Side-chain swaps in a nanobody directed at a Rap1a immunity protein domain

The target is a Rap1a immunity protein domain-containing protein from Rhodospirillales.

Target sequence: MRMRPWAFAIVLCAIGVPRVSNAALTQDSFVLRNAGDLVDLCSADQSDPLYTAATNFCHGFLVGVVRVLQEEESAHKARQMFCIPEPMPTRNEGIAKFVQWAKANPGQMNQQATDAVAAALAQEYPCPRSSRERNR

Starting nanobody, numbered sequentially rather than by an antibody scheme: EVQLLESGGGLVQPGGSLRLSCAASGRTGIYLFQAWFRQAPGKERELVSEIELNGSTDYADSVKGRFTISRDNSKNTLYLQMNSLKPEDTAVYYCNAETVGGLRLVAYWGQGTLVTVSS

Structure prediction before any mutation:
Amino acid sequence: MRMRPWAFAIVLCAIGVPRVSNAALTQDSFVLRNAGDLVDLCSADQSDPLYTAATNFCHGFLVGVVRVLQEEESAHKARQMFCIPEPMPTRNEGIAKFVQWAKANPGQMNQQATDAVAAALAQEYPCPRSSRERNR
Amino acid sequence: EVQLLESGGGLVQPGGSLRLSCAASGRTGIYLFQAWFRQAPGKERELVSEIELNGSTDYADSVKGRFTISRDNSKNTLYLQMNSLKPEDTAVYYCNAETVGGLRLVAYWGQGTLVTVSS
Repeated sequence: MRMRPWAFAIVLCAIGVPRVSNAALTQDSFVLRNAGDLVDLCSADQSDPLYTAATNFCHGFLVGVVRVLQEEESAHKARQMFCIPEPMPTRNEGIAKFVQWAKANPGQMNQQATDAVAAALAQEYPCPRSSRERNR
Repeated sequence: EVQLLESGGGLVQPGGSLRLSCAASGRTGIYLFQAWFRQAPGKERELVSEIELNGSTDYADSVKGRFTISRDNSKNTLYLQMNSLKPEDTAVYYCNAETVGGLRLVAYWGQGTLVTVSS
């Protein structure tokens, strides 16, 4: 009888912590429905048979988003969302920053993966205040 | 589609305080930038204060130390606490939010709330 109330408290705590980062990968993970799928690819376990495919996909996706956002900024003189430091982050540093951001922002995992990457870049690589483009 | 609605403006004496609110409704994305702008009669609209996604804030020199920007994400509401108000702060105050969508920034504006500082 005394064990049941204690078990209730433990169960409530366990329910609040999903295990998305370490899920075993499947081909569905590459459909990339949302940010959560991208996080699964970016945080693939080295023992996963899809590790190399997932890691290369993750890096290529992150680089692709960076390039498109930079081209959109340049083509339209749009406000800079992020400022990449010198020296440029390595592949592994970029992936680690995104995974860190995702762990700190679990409420964002249902967003589009591209929007999540943009938000992570803006948060982790902010621009100096003087670089803000004026609104028209 | 996002809608922004300002409230909390009004008439106040010099040295007084007001708190502006900006409630966001509709489909909301990830806000990269949220800001307050103001426009006094015959002047261009100017940035008053901004808060970034990471919580970093910035202020126009004319309001530093007197105004504080903040937000409550659970209410989708942006705030501007205005203390030690001066007649020069008289303006229409606008809420602004910029969100990412389709790999570009999309800006939304409120309709504005009037703040009048006079005796």

Every structure and every effect on binding described here is computed rather than measured.

1. The expectation is that Val100Phe + Leu105Val, both in CDR3, greatly weakens binding. In the starting design, the first incumbent, Val100 rests on target Met81, Asp115 and Ala118, and Leu105 on target Arg79 and Met81. The mutant cannot be placed reliably on the target, so its contacts offer no explanation.

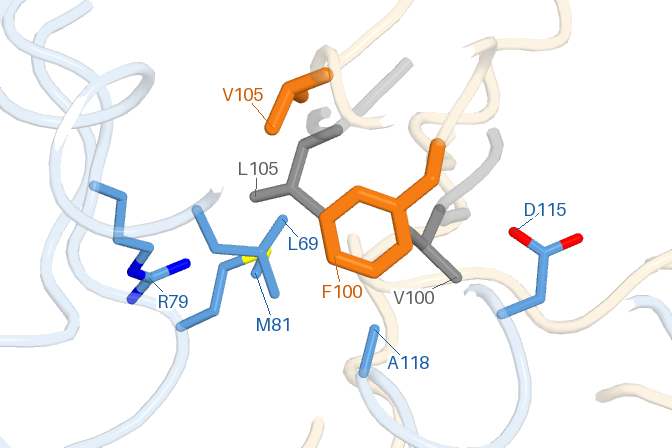
Val100Phe + Leu105Val near target Arg79, Met81, Asp115 and Ala118, with old side chains gray, new ones orange and target residues blue. These views use one predicted model apiece and draw its polar contacts as dashes; the description keeps to bonds found in a majority of the models.

2. Gly101Tyr + Gly102Asn versus the incumbent: the mutant is predicted to bind tighter. Both CDR3 glycines only graze target Asp115. Tyr101 remains peripheral, but Asn102 hydrogen-bonds to target Gln112, and binder residues 102 and 103 gain backbone hydrogen bonds to Asp115. This polar anchoring may outweigh lost packing on target Val68 and Gln123. Both swaps are carried forward.

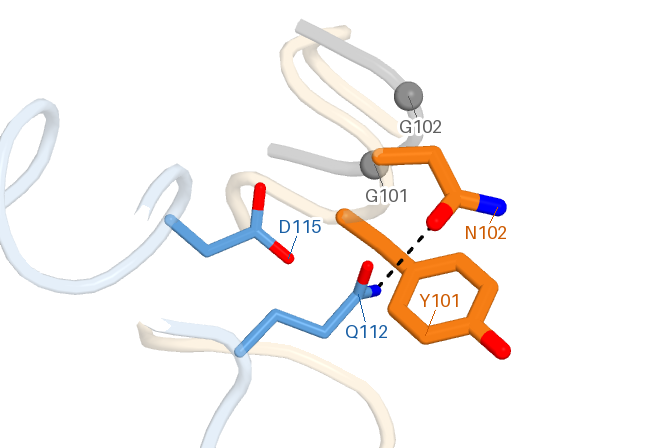
Gly101Tyr + Gly102Asn beside target Gln112 and Asp115.

3. The modelled effect of Glu52Arg + Asn102Gly on affinity is detrimental. In CDR2, Glu52 forms a salt bridge with target Arg132, whereas arginine brings like charge close to target Arg129 and Arg132. Glycine at CDR3 position 102 keeps the backbone bond to target Asp115 but cannot reach Gln112. Either change could account for the decline.

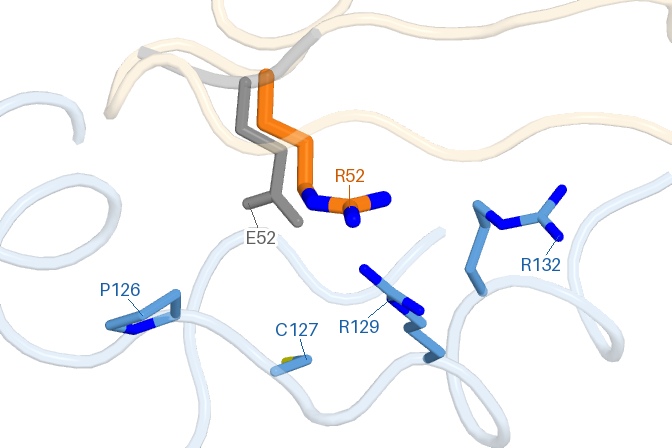
Glu52Arg beside target Arg129 and Arg132.

4. If the binder acquires Leu105Tyr, the complex is expected to be less stable. The larger CDR3 residue leaves target Arg79, keeps Met81 and spreads onto Leu69, Glu72, Glu73 and Ala78. Meanwhile, binder Ile30, Val100 and Leu103 lose contacts with target Asp115. The ring seems to gain its new surface by shifting the binder away from an established anchor.

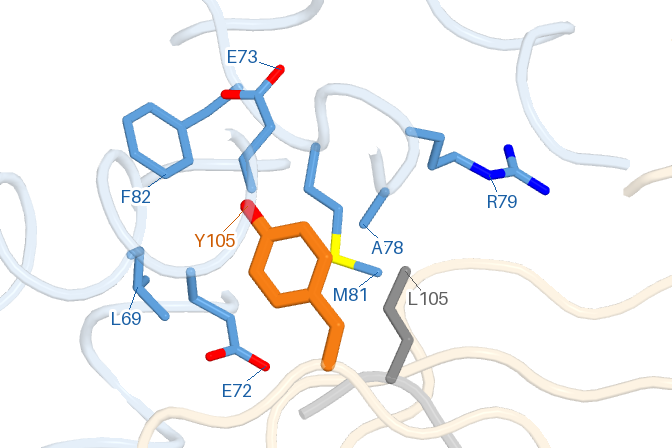
Leu105Tyr among target Leu69, Glu72, Glu73, Ala78, Arg79 and Met81.

5. For Leu53Val + Thr57Asp, both in CDR2, the computed result is a gain in binding over the incumbent. The shorter Val53 trades target Ala119 for Ala122 while retaining Gln123, which binder Asn54 also regains. Where Thr57 only brushes target Arg129, Asp57 makes a backbone hydrogen bond, and its negative charge plausibly suits this basic region. Both swaps are kept, their separate contributions unresolved.

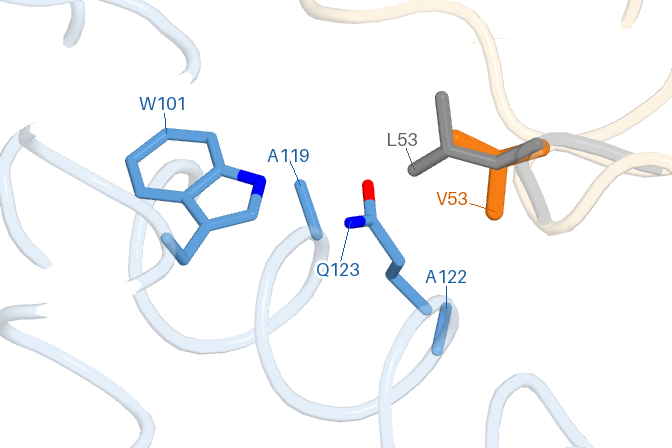
Leu53Val near target Ala119, Ala122 and Gln123.

6. The Ile30Arg + Asn102His mutant is predicted to be a far worse binder than the incumbent. Ile30 in CDR1 lies across target Trp101, Gln108, Gln111, Asp115, Ala116 and Ala119. Arginine keeps only Gln108 and adds a hydrogen bond to target Asn105, probably a poor exchange for broad packing. In CDR3, His102 loses the bond to target Gln112.

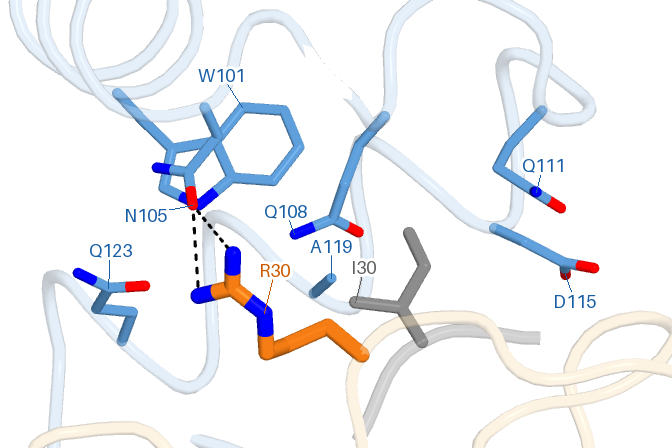
Ile30Arg near target Trp101, Asn105, Gln108, Gln111 and Ala119.

7. The prediction is that Gly29Tyr + Glu50Pro sharply weakens binding. Gly29 in CDR1 makes a backbone hydrogen bond to target Gln111, which tyrosine reduces to a glancing contact. Glu50 in CDR2 forms salt bridges with target Arg79 and Arg136, while uncharged proline finds no lasting partner. Each swap thus removes polar contacts with little in return.

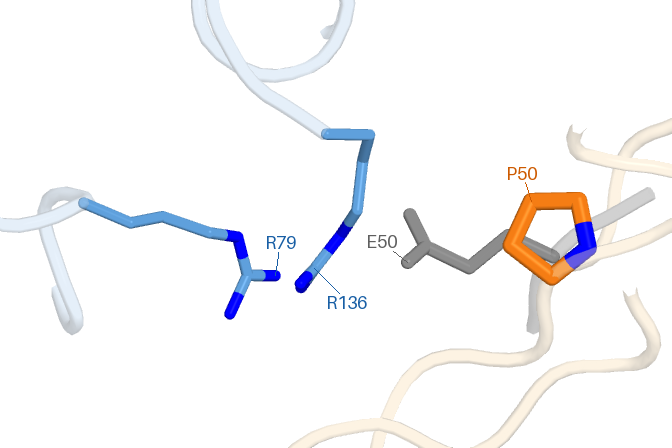
Glu50Pro with target Arg79 and Arg136.

8. Set against the incumbent, Asp57Glu + Arg104Pro is modelled as binding more weakly. Glu57 in CDR2 preserves the charge but loses the backbone bond to target Arg129, so charge alone appears insufficient. CDR3 position 104 hardly meets the target with either side chain. Proline may instead constrain the loop, since binder Val100 loses its packing on target Met81.

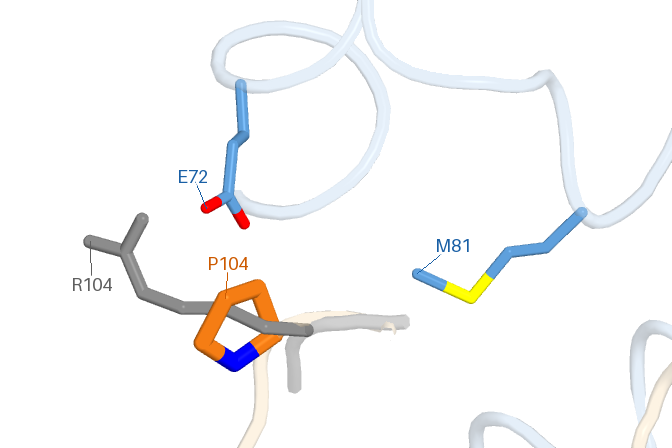
Arg104Pro near target Glu72 and Met81.

9. The expected effect of Ser56Met + Leu105Trp on affinity is unfavorable. Methionine in CDR2 forfeits the hydrogen bond from Ser56 to target Arg129. Trp105 in CDR3 retains target Arg79 and Met81 and adds packing and hydrogen bonds with Glu72 and His76, yet binder Ile30 slips off target Trp101, Gln111 and Asp115. As with tyrosine, a large ring here accompanies losses elsewhere.

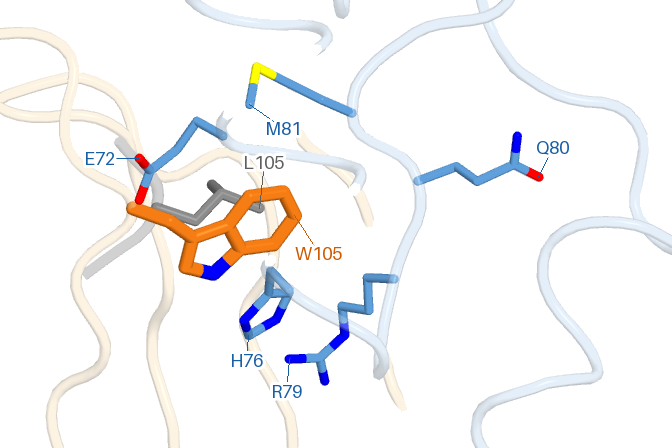
Leu105Trp near target Glu72, His76, Arg79 and Met81, with the old binder laid onto the new pose.

10. With Asn54Ile + Val100Phe, the complex is predicted to be much less stable. Asn54 in CDR2 contacts target Gln123 and Pro126, but isoleucine keeps only Pro126. Phe100 in CDR3 retains valine's partners and adds target Leu69, while binder Ile30 loses target Gln111, Asp115 and Ala116. The ring may be too bulky, which would also fit the first mutant, although neither tests it alone.

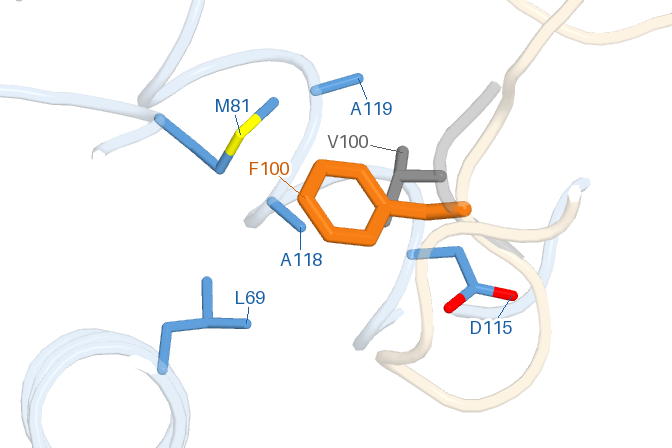
Val100Phe among target Leu69, Met81, Asp115 and Ala118.

11. For Ile30Val + Phe33Leu, both in CDR1, the computed result is a loss of binding relative to the incumbent. Val30 preserves isoleucine's contacts except that with target Ala116. Leu33 abandons target Arg79, against which the Phe33 ring packs, and binder Glu50 loses its salt bridge to the same arginine. An aromatic face may help hold Arg79 in position.

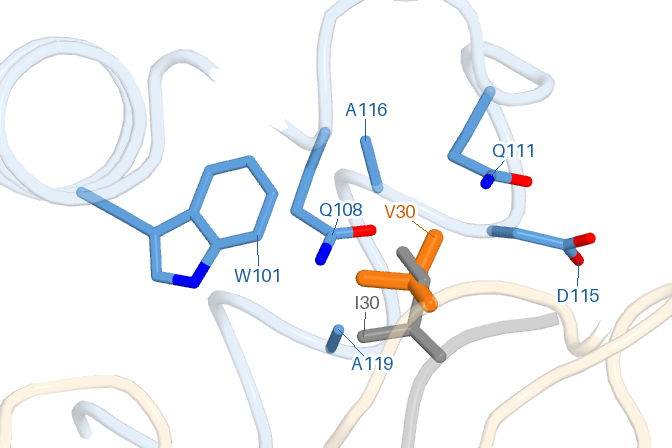
Ile30Val near target Trp101, Gln108, Gln111, Ala116 and Ala119.

12. The Leu103Arg + Leu105Glu mutant is expected to be a much poorer binder than the incumbent. Both CDR3 leucines become charged: Arg103 keeps target Thr114 and Asp115 but leaves Leu69, and Glu105 leaves target Met81. Although Glu105 forms a salt bridge with target Arg79, binder Glu50 loses its own. The hydrophobic patch is apparently uncovered for little electrostatic return.

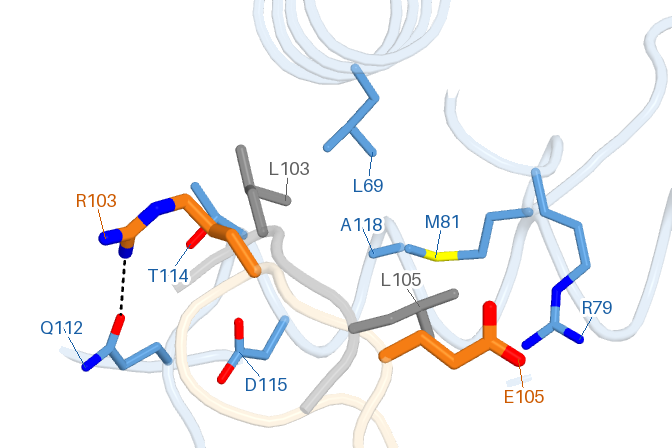
Leu103Arg + Leu105Glu near target Leu69, Arg79, Met81 and Thr114.

13. The prediction is that Asn54Ser strengthens binding. Serine at this CDR2 position meets target Gln123 and Pro126 just as asparagine does, and binder Ile30 loses its contact with target Ala116. The contacts therefore do not explain the gain, though a smaller polar residue may fit more easily. The swap joins the incumbent.

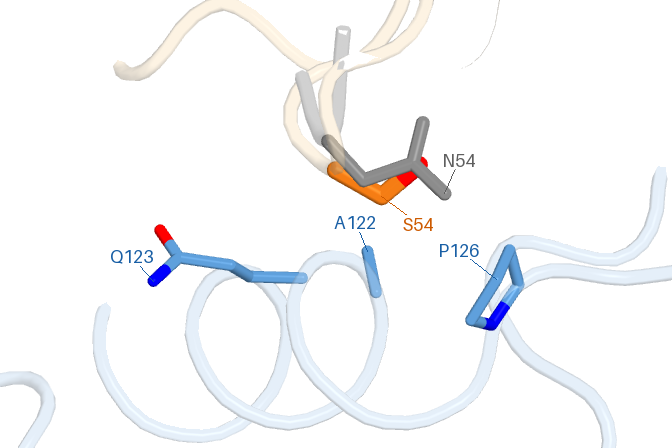
Asn54Ser beside target Ala122, Gln123 and Pro126.

14. Glu50Asp + Tyr101Glu versus the incumbent: the mutant is predicted to bind far more weakly. The shorter Asp50 in CDR2 pairs with target Arg129 instead of Arg79 and Arg136, suggesting that reach matters alongside charge. Glu101 in CDR3 only skims target Asp115, but an acid there could add repulsion.

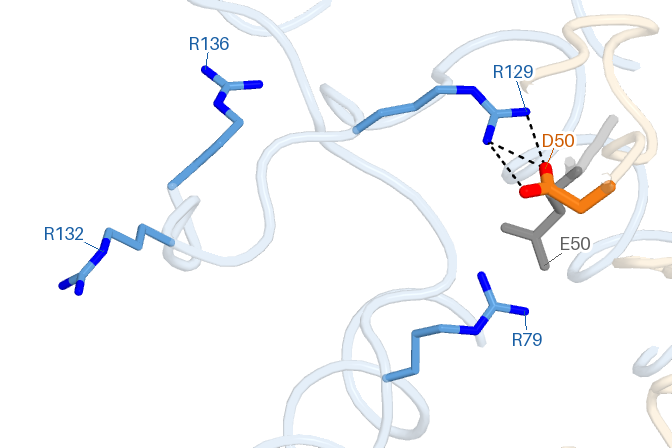
Glu50Asp among target Arg79, Arg129, Arg132 and Arg136.

15. The modelled effect of Glu50Tyr on affinity is strongly detrimental. Tyrosine packs against and hydrogen-bonds to target Arg129, but the salt bridges to Arg79 and Arg136 disappear, and binder Phe33 moves from the former to the latter. This swap isolates CDR2 position 50 and, consistent with the proline and aspartate mutants, points to a need for glutamate's charge and length.

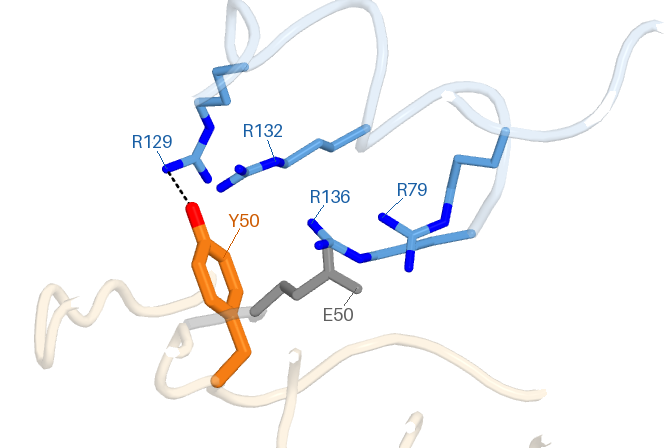
Glu50Tyr among target Arg79, Arg129, Arg132 and Arg136.

16. Should the binder acquire Leu32Gln, the complex is expected to be far less stable. Leu32 in CDR1 spans target Met81, Ala119 and Ala122. Glutamine keeps only Met81, and binder Ile30 and Ser54 also lose packing. The likely reason is that a polar amide is poorly accommodated against the methyl groups of the target's alanines.

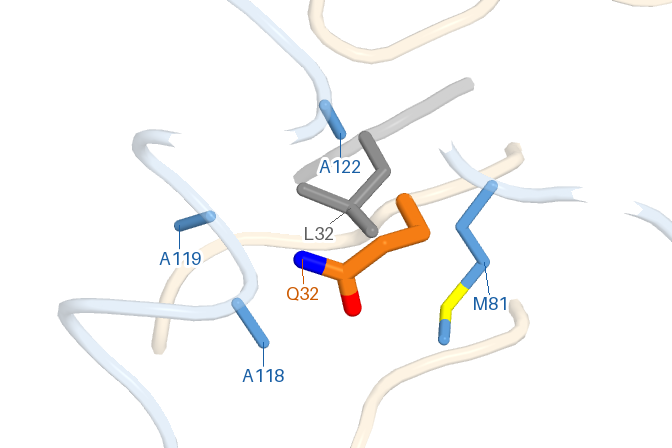
Leu32Gln near target Met81, Ala119 and Ala122.

17. For Val53Leu + Asn102Gln, the computed result is a large loss of binding against the incumbent. Restoring leucine in CDR2 moves the contact from target Ala122 back to Ala119. In CDR3, Gln102 keeps the backbone bond to target Asp115 but misses Gln112, as glycine and histidine do. Asparagine's length may suit that bond, though each replacement comes with another swap.

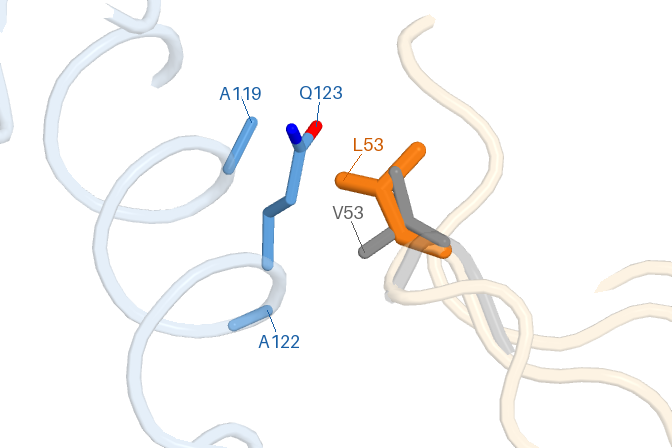
Val53Leu near target Ala119, Ala122 and Gln123.

18. The Phe33Gln + Glu98Asp mutant is predicted to be a far weaker binder than the incumbent. Asp98 in CDR3 preserves the salt bridge to target Arg79, but Gln33 in CDR1 has no steady contact. As with leucine at position 33, binder Glu50 loses Arg79 and binder Leu32 loses target Met81, which suggests that the ring organizes its neighbors.

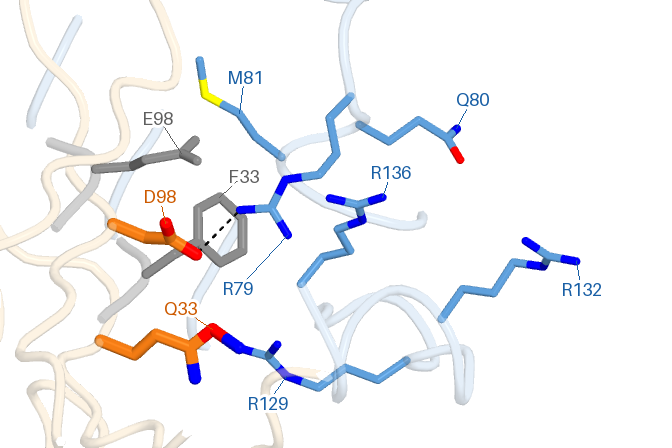
Phe33Gln + Glu98Asp near target Arg79, Met81 and Arg136.

The best design overall is mutant 13, carrying Leu53Val + Asn54Ser + Thr57Asp + Gly101Tyr + Gly102Asn. It is predicted to bind far better than the starting nanobody, and its interface is modelled with confidence.

Final sequence: EVQLLESGGGLVQPGGSLRLSCAASGRTGIYLFQAWFRQAPGKERELVSEIEVSGSDDYADSVKGRFTISRDNSKNTLYLQMNSLKPEDTAVYYCNAETVYNLRLVAYWGQGTLVTVSS

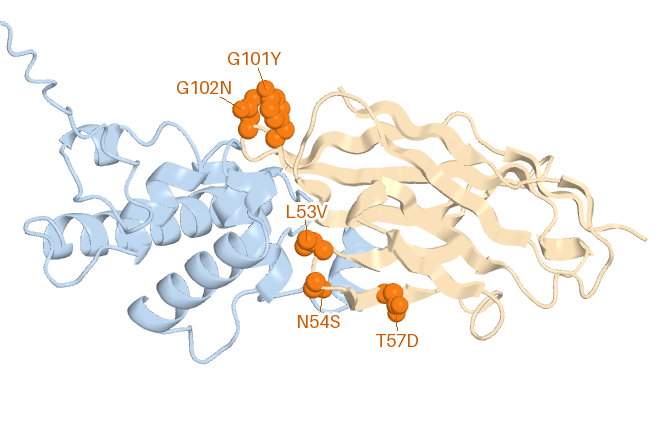
The whole final complex, with the target pale blue, the binder pale orange and side chains that differ from the start as orange spheres.

The predictions favor a binder that covers the target's nonpolar surface with medium-sized aliphatic side chains. Binder Ile30, Leu32, Val53 and Val100 line the helical stretch from target Asp115 to Gln123, while Leu103 and Leu105 cover target Leu69 and Met81. Beside this surface, binder Asn102 bonds to target Gln112, the CDR3 backbone holds target Asp115, and a small serine suits binder position 54.

The target's arginines call for well-placed acids: binder Glu50 and Glu98 at Arg79, with the Phe33 ring alongside, Glu50 also at Arg136, Glu52 at Arg132, and Asp57 and Asp58 at Arg129. The clearest things to avoid, each shown by a single swap, are tyrosine at binder position 50 or 105 and glutamine at 32. Paired swaps argue less directly against a ring at 100, charge at 30, 103 or 105, a positive residue at 52, and replacing Phe33 or Asn102. Additional contacts are not expected to help when they displace these anchors.